# Side-chain changes in a minibinder against a CENP-V/GFA domain-containing protein

The target is a CENP-V/GFA domain-containing protein from Rhodobacterales.

Target sequence: MPKGSCLCGQITYTVTGPLRPVIACHCQQCRKSSGHHVAATSAARGDVEITGEVTWYASSPTARRGFCGTCGSQIFWDGPGVNLSISAGSFDGDAGLRLAGHIFCADKGDYYEISDDLPCADAEDPMLTTQVP

Starting binder sequence: NIVNNFSPEEKATGLAFLEILIPHAASDYAIKFFEELYEKLENGTLTREDAKDMLKLVRQLKKWAKENGAGKGGEELKKILDELEEILERVV

In silico complex, binder last:
Amino acid sequence: MPKGSCLCGQITYTVTGPLRPVIACHCQQCRKSSGHHVAATSAARGDVEITGEVTWYASSPTARRGFCGTCGSQIFWDGPGVNLSISAGSFDGDAGLRLAGHIFCADKGDYYEISDDLPCADAEDPMLTTQVP
Amino acid sequence: NIVNNFSPEEKATGLAFLEILIPHAASDYAIKFFEELYEKLENGTLTREDAKDMLKLVRQLKKWAKENGAGKGGEELKKILDELEEILERVV
Repeated sequence: MPKGSCLCGQITYTVTGPLRPVIACHCQQCRKSSGHHVAATSAARGDVEITGEVTWYASSPTARRGFCGTCGSQIFWDGPGVNLSISAGSFDGDAGLRLAGHIFCADKGDYYEISDDLPCADAEDPMLTTQVP
Repeated sequence: NIVNNFSPEEKATGLAFLEILIPHAASDYAIKFFEELYEKLENGTLTREDAKDMLKLVRQLKKWAKENGAGKGGEELKKILDELEEILERVV
């Protein structure tokens, strides 16, 4: 069962169900919240066991971003539907995850290029982000 | 470009697939995207482009399930994905 944590360790989580491949989001909120972009996987909320105190920021009417109030680690995005998004970099060790595509590429910063051959959608692409357990 | 050569059972397979997807949509936009496909299939107005989108998703989900050791309830979903792939390949 894949596990992860924030930098200081006070937040930990365990995923007990399927994880989708990783999708990188280049949108403005992901840039502001992380300092770059956010590469995330997701699982059903009921399959994510969280310990510690997550601080939540309501980033839109339908979504909130979860981070550690002590160390600042950005870990979760909690939107509509049954799935919770998890920053791929917050897993402890290798979780067998693979990057499979990019969304909101029209909003990416000018300081880098996307150099892989993966799908790159200008905005949201349900074909990349939808997971069915 | 309407595709209209689905049997009642083939239509039911596609509708069942979309009913499974909708709760797992990541955003309000994605929910509306799948709800529109559902209505089109139900009402006989699904386009060839819609069918191509559905086929792409079916293939992607099958690939992800194979690579990631698919979910524990997955035998019924696997059957739906296999059947729907064949159905959609016939109409695209």

All structures and outcomes described here are computed predictions, and none comes from an experiment.

## Mutant 1: L21I/N68Y

In the binder, Leu21 of helix 1 grazes the target's Thr130 and Val132, while Asn68 of helix 3 has no consistent partner. Changing both is predicted to improve binding, and this mutant becomes the baseline, the design on which further changes are made and judged.

Ile21 makes only light contact, but Tyr68 rests against target Pro21. Aromatic rings pair well with proline, which may explain the gain, although this mutant cannot separate the two changes.

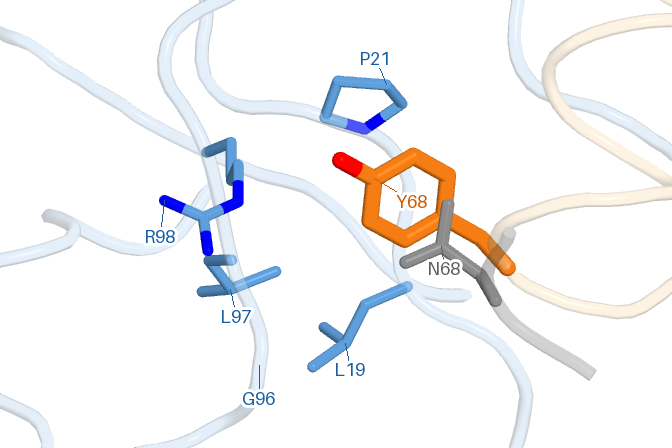
N68Y near target Leu19, Pro21 and Arg98, with the old side chain in gray, the new one in orange and target residues in blue. Throughout, dashed lines are the polar contacts of just the one model drawn; the description keeps to bonds found in a majority of the models.

## Mutant 2: K56E

Lys56, in the binder's helix 3, forms a salt bridge with target Asp125 and lies against Met127. With glutamate here, the mutant badly underperforms the baseline in silico and is dropped. No reliable bound arrangement emerges, probably because the charge reversal turns attraction to Asp125 into repulsion.

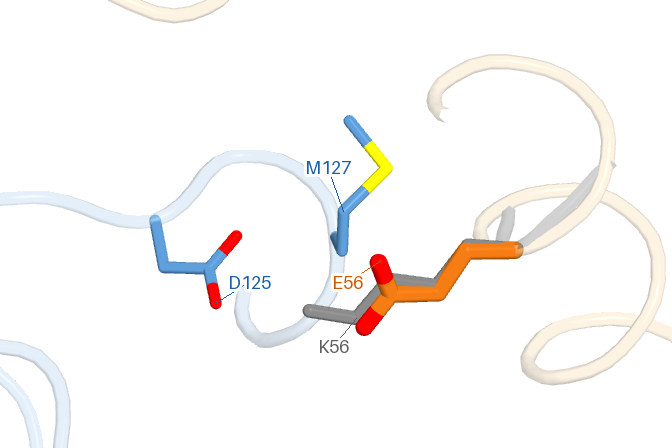
K56E overlaid on the baseline's pose, beside target Asp125 and Met127.

## Mutant 3: Y29D

The binder's Tyr29, in helix 2, leans on target Glu124 and Pro126. Aspartate is predicted to impair binding severely, so tyrosine stays. The mutant cannot be placed with confidence. The change likely removes a ring that covers the proline while bringing negative charge to an acidic patch.

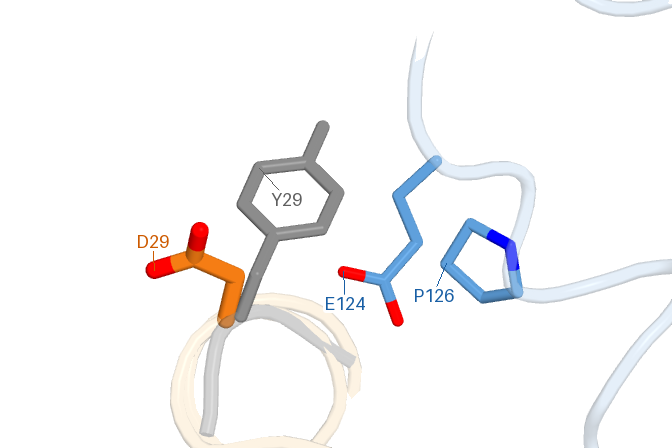
Y29D superimposed on the baseline's pose, with target Glu124 and Pro126.

## Mutant 4: A30E

Ala30, next along binder helix 2, also touches target Pro126. The glutamate mutant underperforms by a wide margin in silico and is discarded. Its position on the target is uncertain, but a long, acidic side chain plausibly fits poorly in a small space near the target's Glu124 and Asp125.

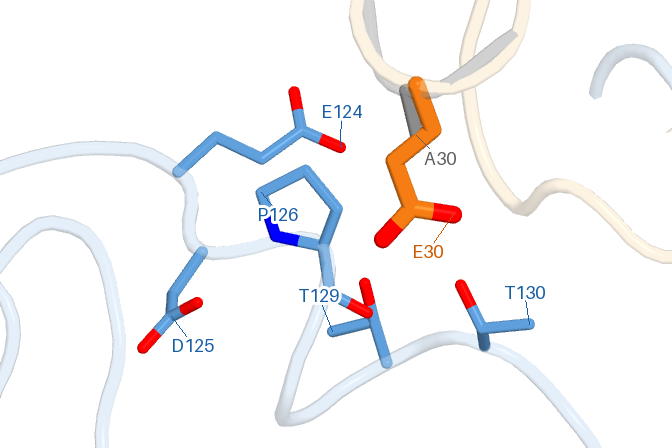
A30E laid onto the baseline's pose, among target Glu124, Asp125, Pro126, Thr129 and Thr130.

## Mutant 5: I21K

Ile21 of binder helix 1 only brushes target Thr130 and Pro133. Lysine is predicted to impair binding greatly, and the baseline keeps isoleucine. There is no dependable model of this complex, and such light contacts hardly explain the loss. Perhaps the position is too sheltered to accommodate a charge.

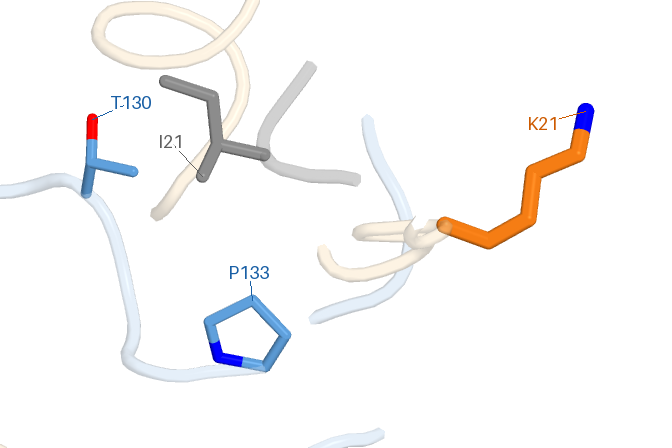
I21K overlaid on the baseline's pose, near target Thr130 and Pro133.

## Mutant 6: I20G/K56H

Binder Ile20, in helix 1, contacts target Pro133, while binder Lys56 meets target Asp125 and Met127. In silico, the double mutant underperforms heavily and is set aside.

It has no well-defined placement. Glycine removes a side chain and tends to loosen helices, and histidine is shorter than lysine and mostly uncharged. Either change could be responsible.

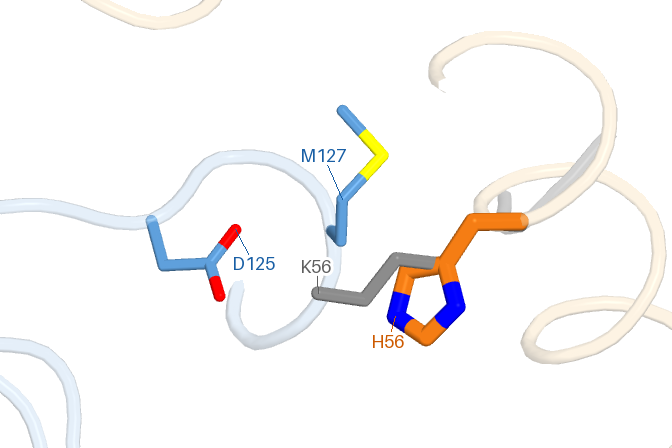
K56H superimposed on the baseline's pose, with target Asp125 and Met127.

## Mutant 7: H24L/W64F

His24 in binder helix 1 touches target Val82, Gln131 and Pro133, and shares a backbone hydrogen bond with Gln131. Trp64 in binder helix 3 covers target Arg20, Pro21 and Leu128. Together the changes are predicted to impair binding sharply, and neither is kept.

The modelled complex is unreliable. Leucine lacks histidine's polar ring and phenylalanine covers less surface than tryptophan, so the fit may suffer at either site.

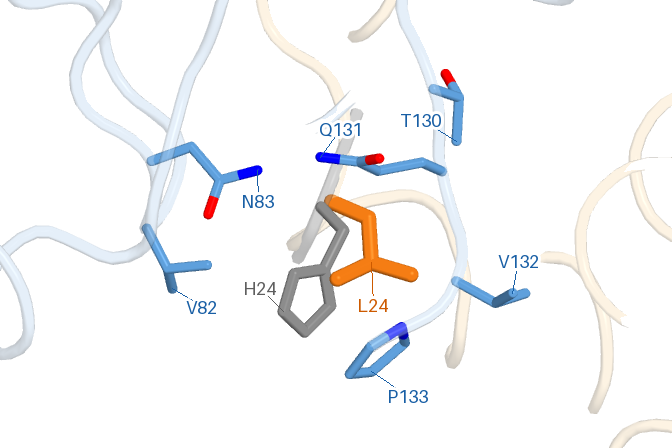
H24L with target Val82, Asn83 and the stretch from Thr130 to Pro133.

## Mutant 8: S27R/K56R

Ser27, in the loop after binder helix 1, hydrogen-bonds to target Glu124, and binder Lys56 pairs with target Asp125 beside Met127. With arginine at both positions, the mutant greatly underperforms in silico and is rejected.

No convincing binding mode is found. Positive charge alone is apparently not enough for this acidic patch. Arginine may be too bulky at one site or both.

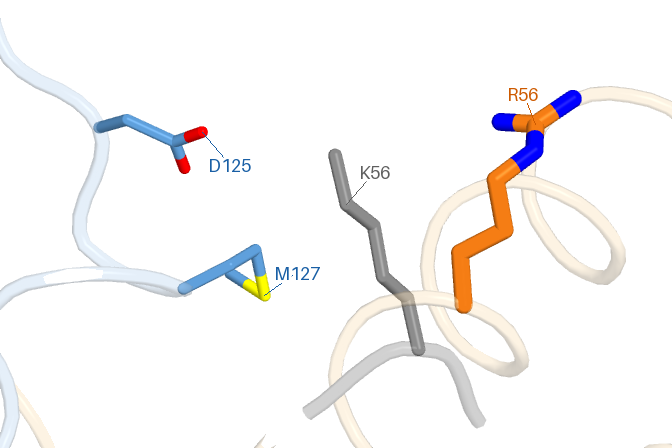
K56R laid onto the baseline's pose, next to target Asp125 and Met127.

## Mutant 9: I20L/L61Q

The binder's Ile20 sits against target Pro133, and its Leu61, in helix 3, against target Val132. This pair of changes outperforms the baseline in silico, and both are carried forward.

Leu20 now touches Val132. Gln61 lies along target Gln131 and Val132 and hydrogen-bonds to the backbone of Thr130 and Val132. Binder His24 also gains contact with target Asn83, while binder Asp28 loses its hydrogen bond to target Thr62. Glutamine's amide may secure the target's tail as leucine cannot, though Leu20 could contribute too.

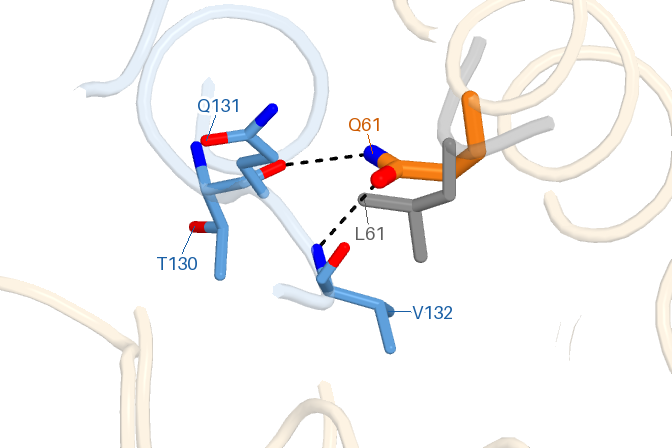
L61Q beside target Thr130, Gln131 and Val132.

## Mutant 10: L77I

Leu77 reaches target Val132 from binder helix 4. Isoleucine is predicted to leave binding about the same, so leucine remains. Ile77 touches the same valine, suggesting that either nonpolar shape serves here.

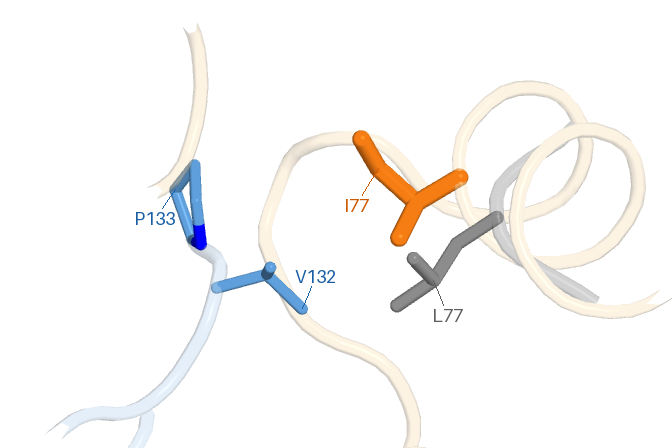
L77I with target Val132 and Pro133.

## Mutant 11: A26M

Ala26, in a binder loop, skims target Trp77, Gly79 and Pro80. The methionine mutant roughly matches the baseline in silico and is not adopted.

Met26 reaches target Ser42, Trp77, Asn83, Ser85 and Thr129, while binder Gln61 loses its packing against target Val132. That loss, or the cost of ordering a flexible side chain, may cancel the benefit of the added surface.

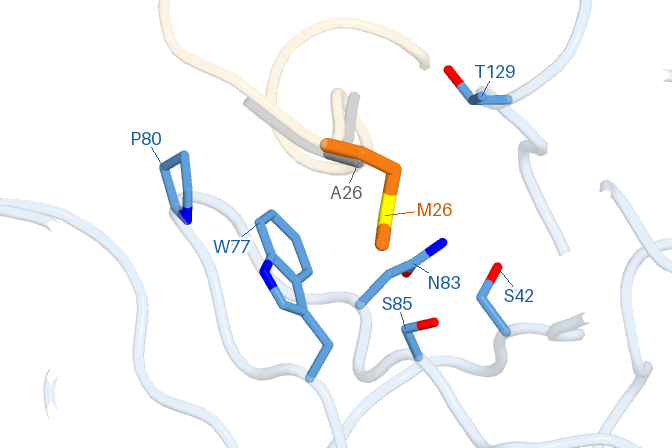
A26M among target Ser42, Trp77, Pro80, Asn83, Ser85 and Thr129.

## Mutant 12: H24Q/F34Q

Binder His24 now hydrogen-bonds to target Asn83 and touches Val82 and Pro133. Phe34, in binder helix 2, lies against target Pro126 and Thr130. Glutamine at both sites is predicted to impair binding drastically, and the baseline stands.

The new contacts cannot be read with confidence. Trading rigid rings for flexible amides probably costs packing, but each change's share is unknown.

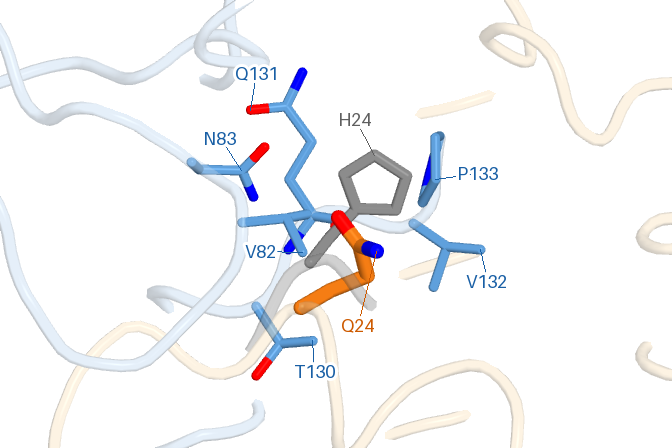
H24Q near target Val82, Asn83, Gln131 and Pro133.

## Mutant 13: Q60W/Q61L

In binder helix 3, Gln60 lightly touches target Met127 and Leu128, while Gln61 bonds to the target backbone at Thr130 and Val132. The mutant underperforms in silico, so both glutamines stay.

Trp60 meets target Ala100 and Leu128 and hydrogen-bonds to the backbone of Met127. Leu61 retains contact with Val132 but loses the hydrogen bonds. This is consistent with a useful role for Gln61, although the tryptophan may carry its own cost.

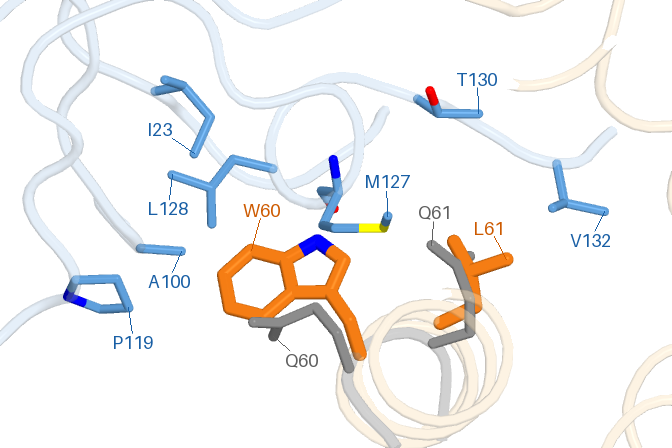
Q60W/Q61L with target Ala100, Met127, Leu128, Thr130 and Val132.

## Mutant 14: F17R/E67M

Phe17 of binder helix 1 rests on target Val132, and Glu67 of binder helix 3 just reaches target Arg98. The combination is predicted to impair binding strongly and goes no further.

Where this mutant would sit is unclear. Arginine may be a poor neighbor for valine, and methionine gives up any attraction to Arg98, but neither effect is isolated.

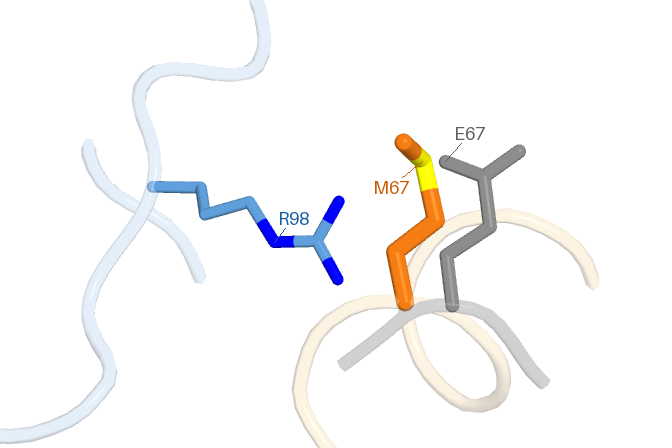
E67M overlaid on the baseline's pose, beside target Arg98.

## Mutant 15: D53E

Asp53, in binder helix 3, contacts target Met127. Lengthening it to glutamate is predicted to impair binding, and the change is dropped.

Glu53 still touches Met127, but binder Lys56 no longer does. The longer acid may draw that lysine away, and renewed contact between binder Asp28 and target Thr62 apparently does not compensate.

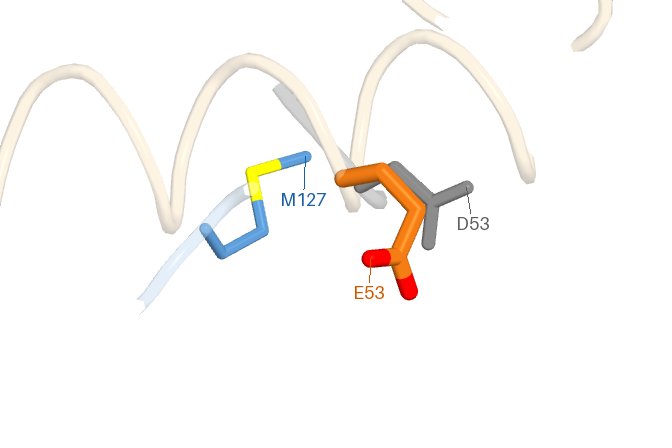
D53E next to target Met127.

## Mutant 16: I21L

Binder Ile21 now sits against target Thr130 and Val132, and this change restores the starting leucine. In silico the two designs perform about equally, so Ile21 stays.

Leu21 has the same partners. The tie hints that N68Y supplied the gain in the first mutant, although the surrounding residues have since changed.

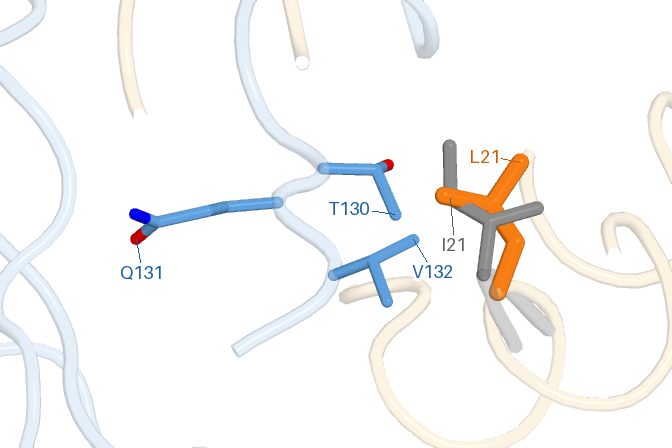
I21L with target Thr130, Gln131 and Val132.

## Mutant 17: D53Y

Binder Asp53, which touches target Met127, is replaced by tyrosine. The mutant outperforms the baseline in silico and takes its place.

Tyr53 lies against Met127 and hydrogen-bonds to its backbone and to target Asp125. Binder Gln60 gains contact with Met127 as binder Phe33 loses it, and binder Asp28 bonds to target Thr62 again. Unlike either acid, tyrosine offers a ring to the methionine and a hydrogen-bond donor to Asp125 without negative charge, which likely explains the gain.

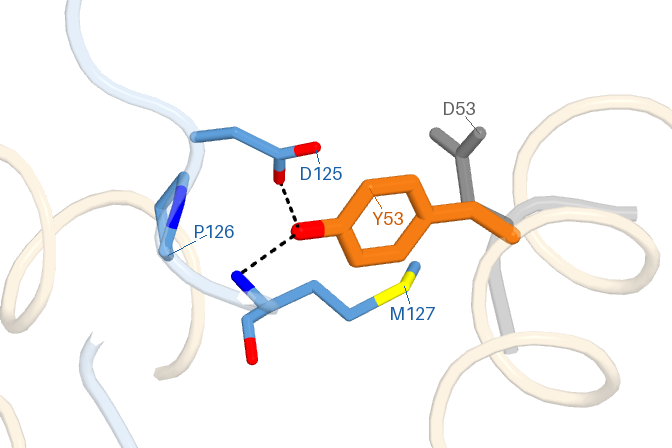
D53Y beside target Asp125, Pro126 and Met127.

## Mutant 18: D28P/A70L

Asp28, at the start of binder helix 2, hydrogen-bonds to target Thr62. Ala70, in a binder loop, brushes target Leu19, Arg20, Pro21 and Gln131. These changes are predicted to impair binding, and neither is retained.

Pro28 touches target Thr62 and Pro80 without the hydrogen bond, Leu70 only grazes target Pro18, and binder Tyr68 loses contact with target Arg98. Either lost interaction could account for the decline.

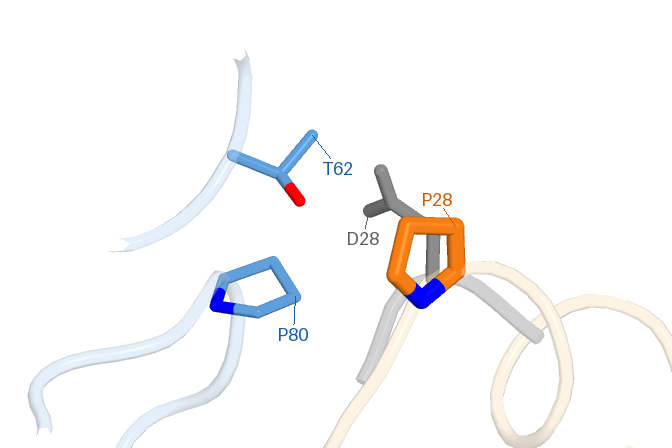
D28P with target Thr62 and Pro80.

## Mutant 19: I21L

With Tyr53 now in the binder, its Ile21, still against target Thr130 and Val132, is again changed to leucine. Predicted binding is essentially unchanged, and the baseline holds. Leu21 keeps the same partners, so the branching of this side chain seems to matter little.

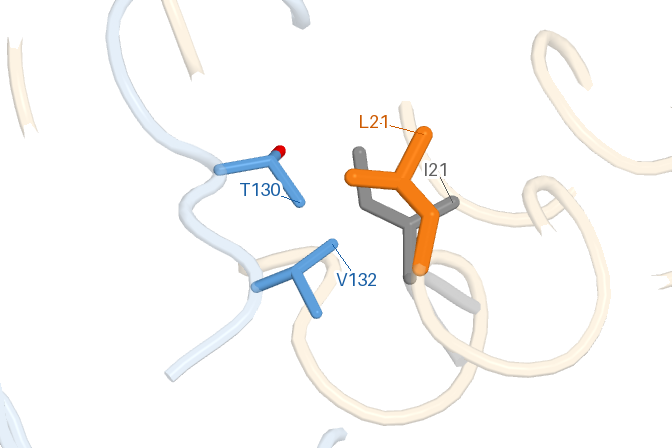
I21L next to target Thr130 and Val132.

## The resulting design: I20L/L21I/D53Y/L61Q/N68Y

Mutant 17 is the best design overall. It far outperforms the starting binder in silico, and its interface is predicted with confidence.

Final binder sequence: NIVNNFSPEEKATGLAFLELIIPHAASDYAIKFFEELYEKLENGTLTREDAKYMLKLVRQQKKWAKEYGAGKGGEELKKILDELEEILERVV

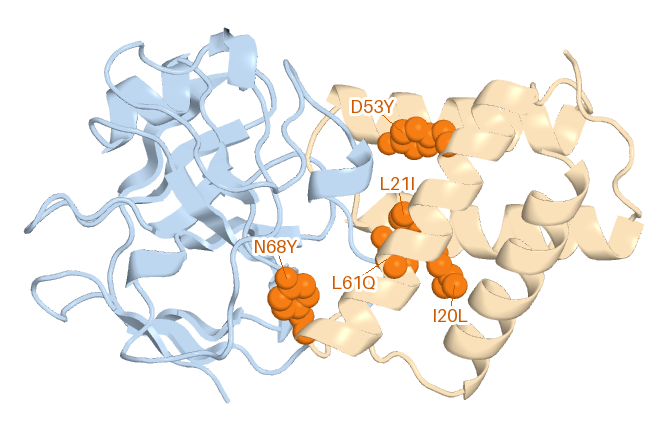
The whole final complex, with the target in pale blue, the binder in pale orange and side chains that differ from the start as orange spheres.

## What the predictions favor against this target

The modelled interface centers on the target's tail, from Glu124 to Pro133. At its acidic beginning, the predictions favor hydrogen-bond donors such as the binder's Ser27 and Tyr53, with Lys56 nearby. D53Y is the only gain traced to a single change. Target Pro126 is surrounded by the binder's small Ala30 and aromatic Tyr29, Phe33 and Phe34, while target Met127 meets binder Tyr53, Lys56, Leu57 and Gln60.

Farther along, target Val132 suits nonpolar partners at binder positions 17, 21 and 77, with leucine and isoleucine about equal at the latter two. The binder's Gln61, favored together with Leu20, adds hydrogen bonds to the tail's backbone. Beyond the tail, binder His24 engages target Val82 and Asn83, binder Asp28 bonds to target Thr62, and the rings of binder Trp64 and Tyr68 cover target Pro21.

The predictions disfavor acids at binder positions 29, 30, 53 and 56, and lysine at 21. Replacing the rings at 17, 24, 34 or 64, or introducing glycine at 20 or arginine at 27, also looks risky, though that evidence comes only from paired changes. Extra bulk at 26, 60 or 70 shows no predicted benefit in these mutants, even where it touches more of the target.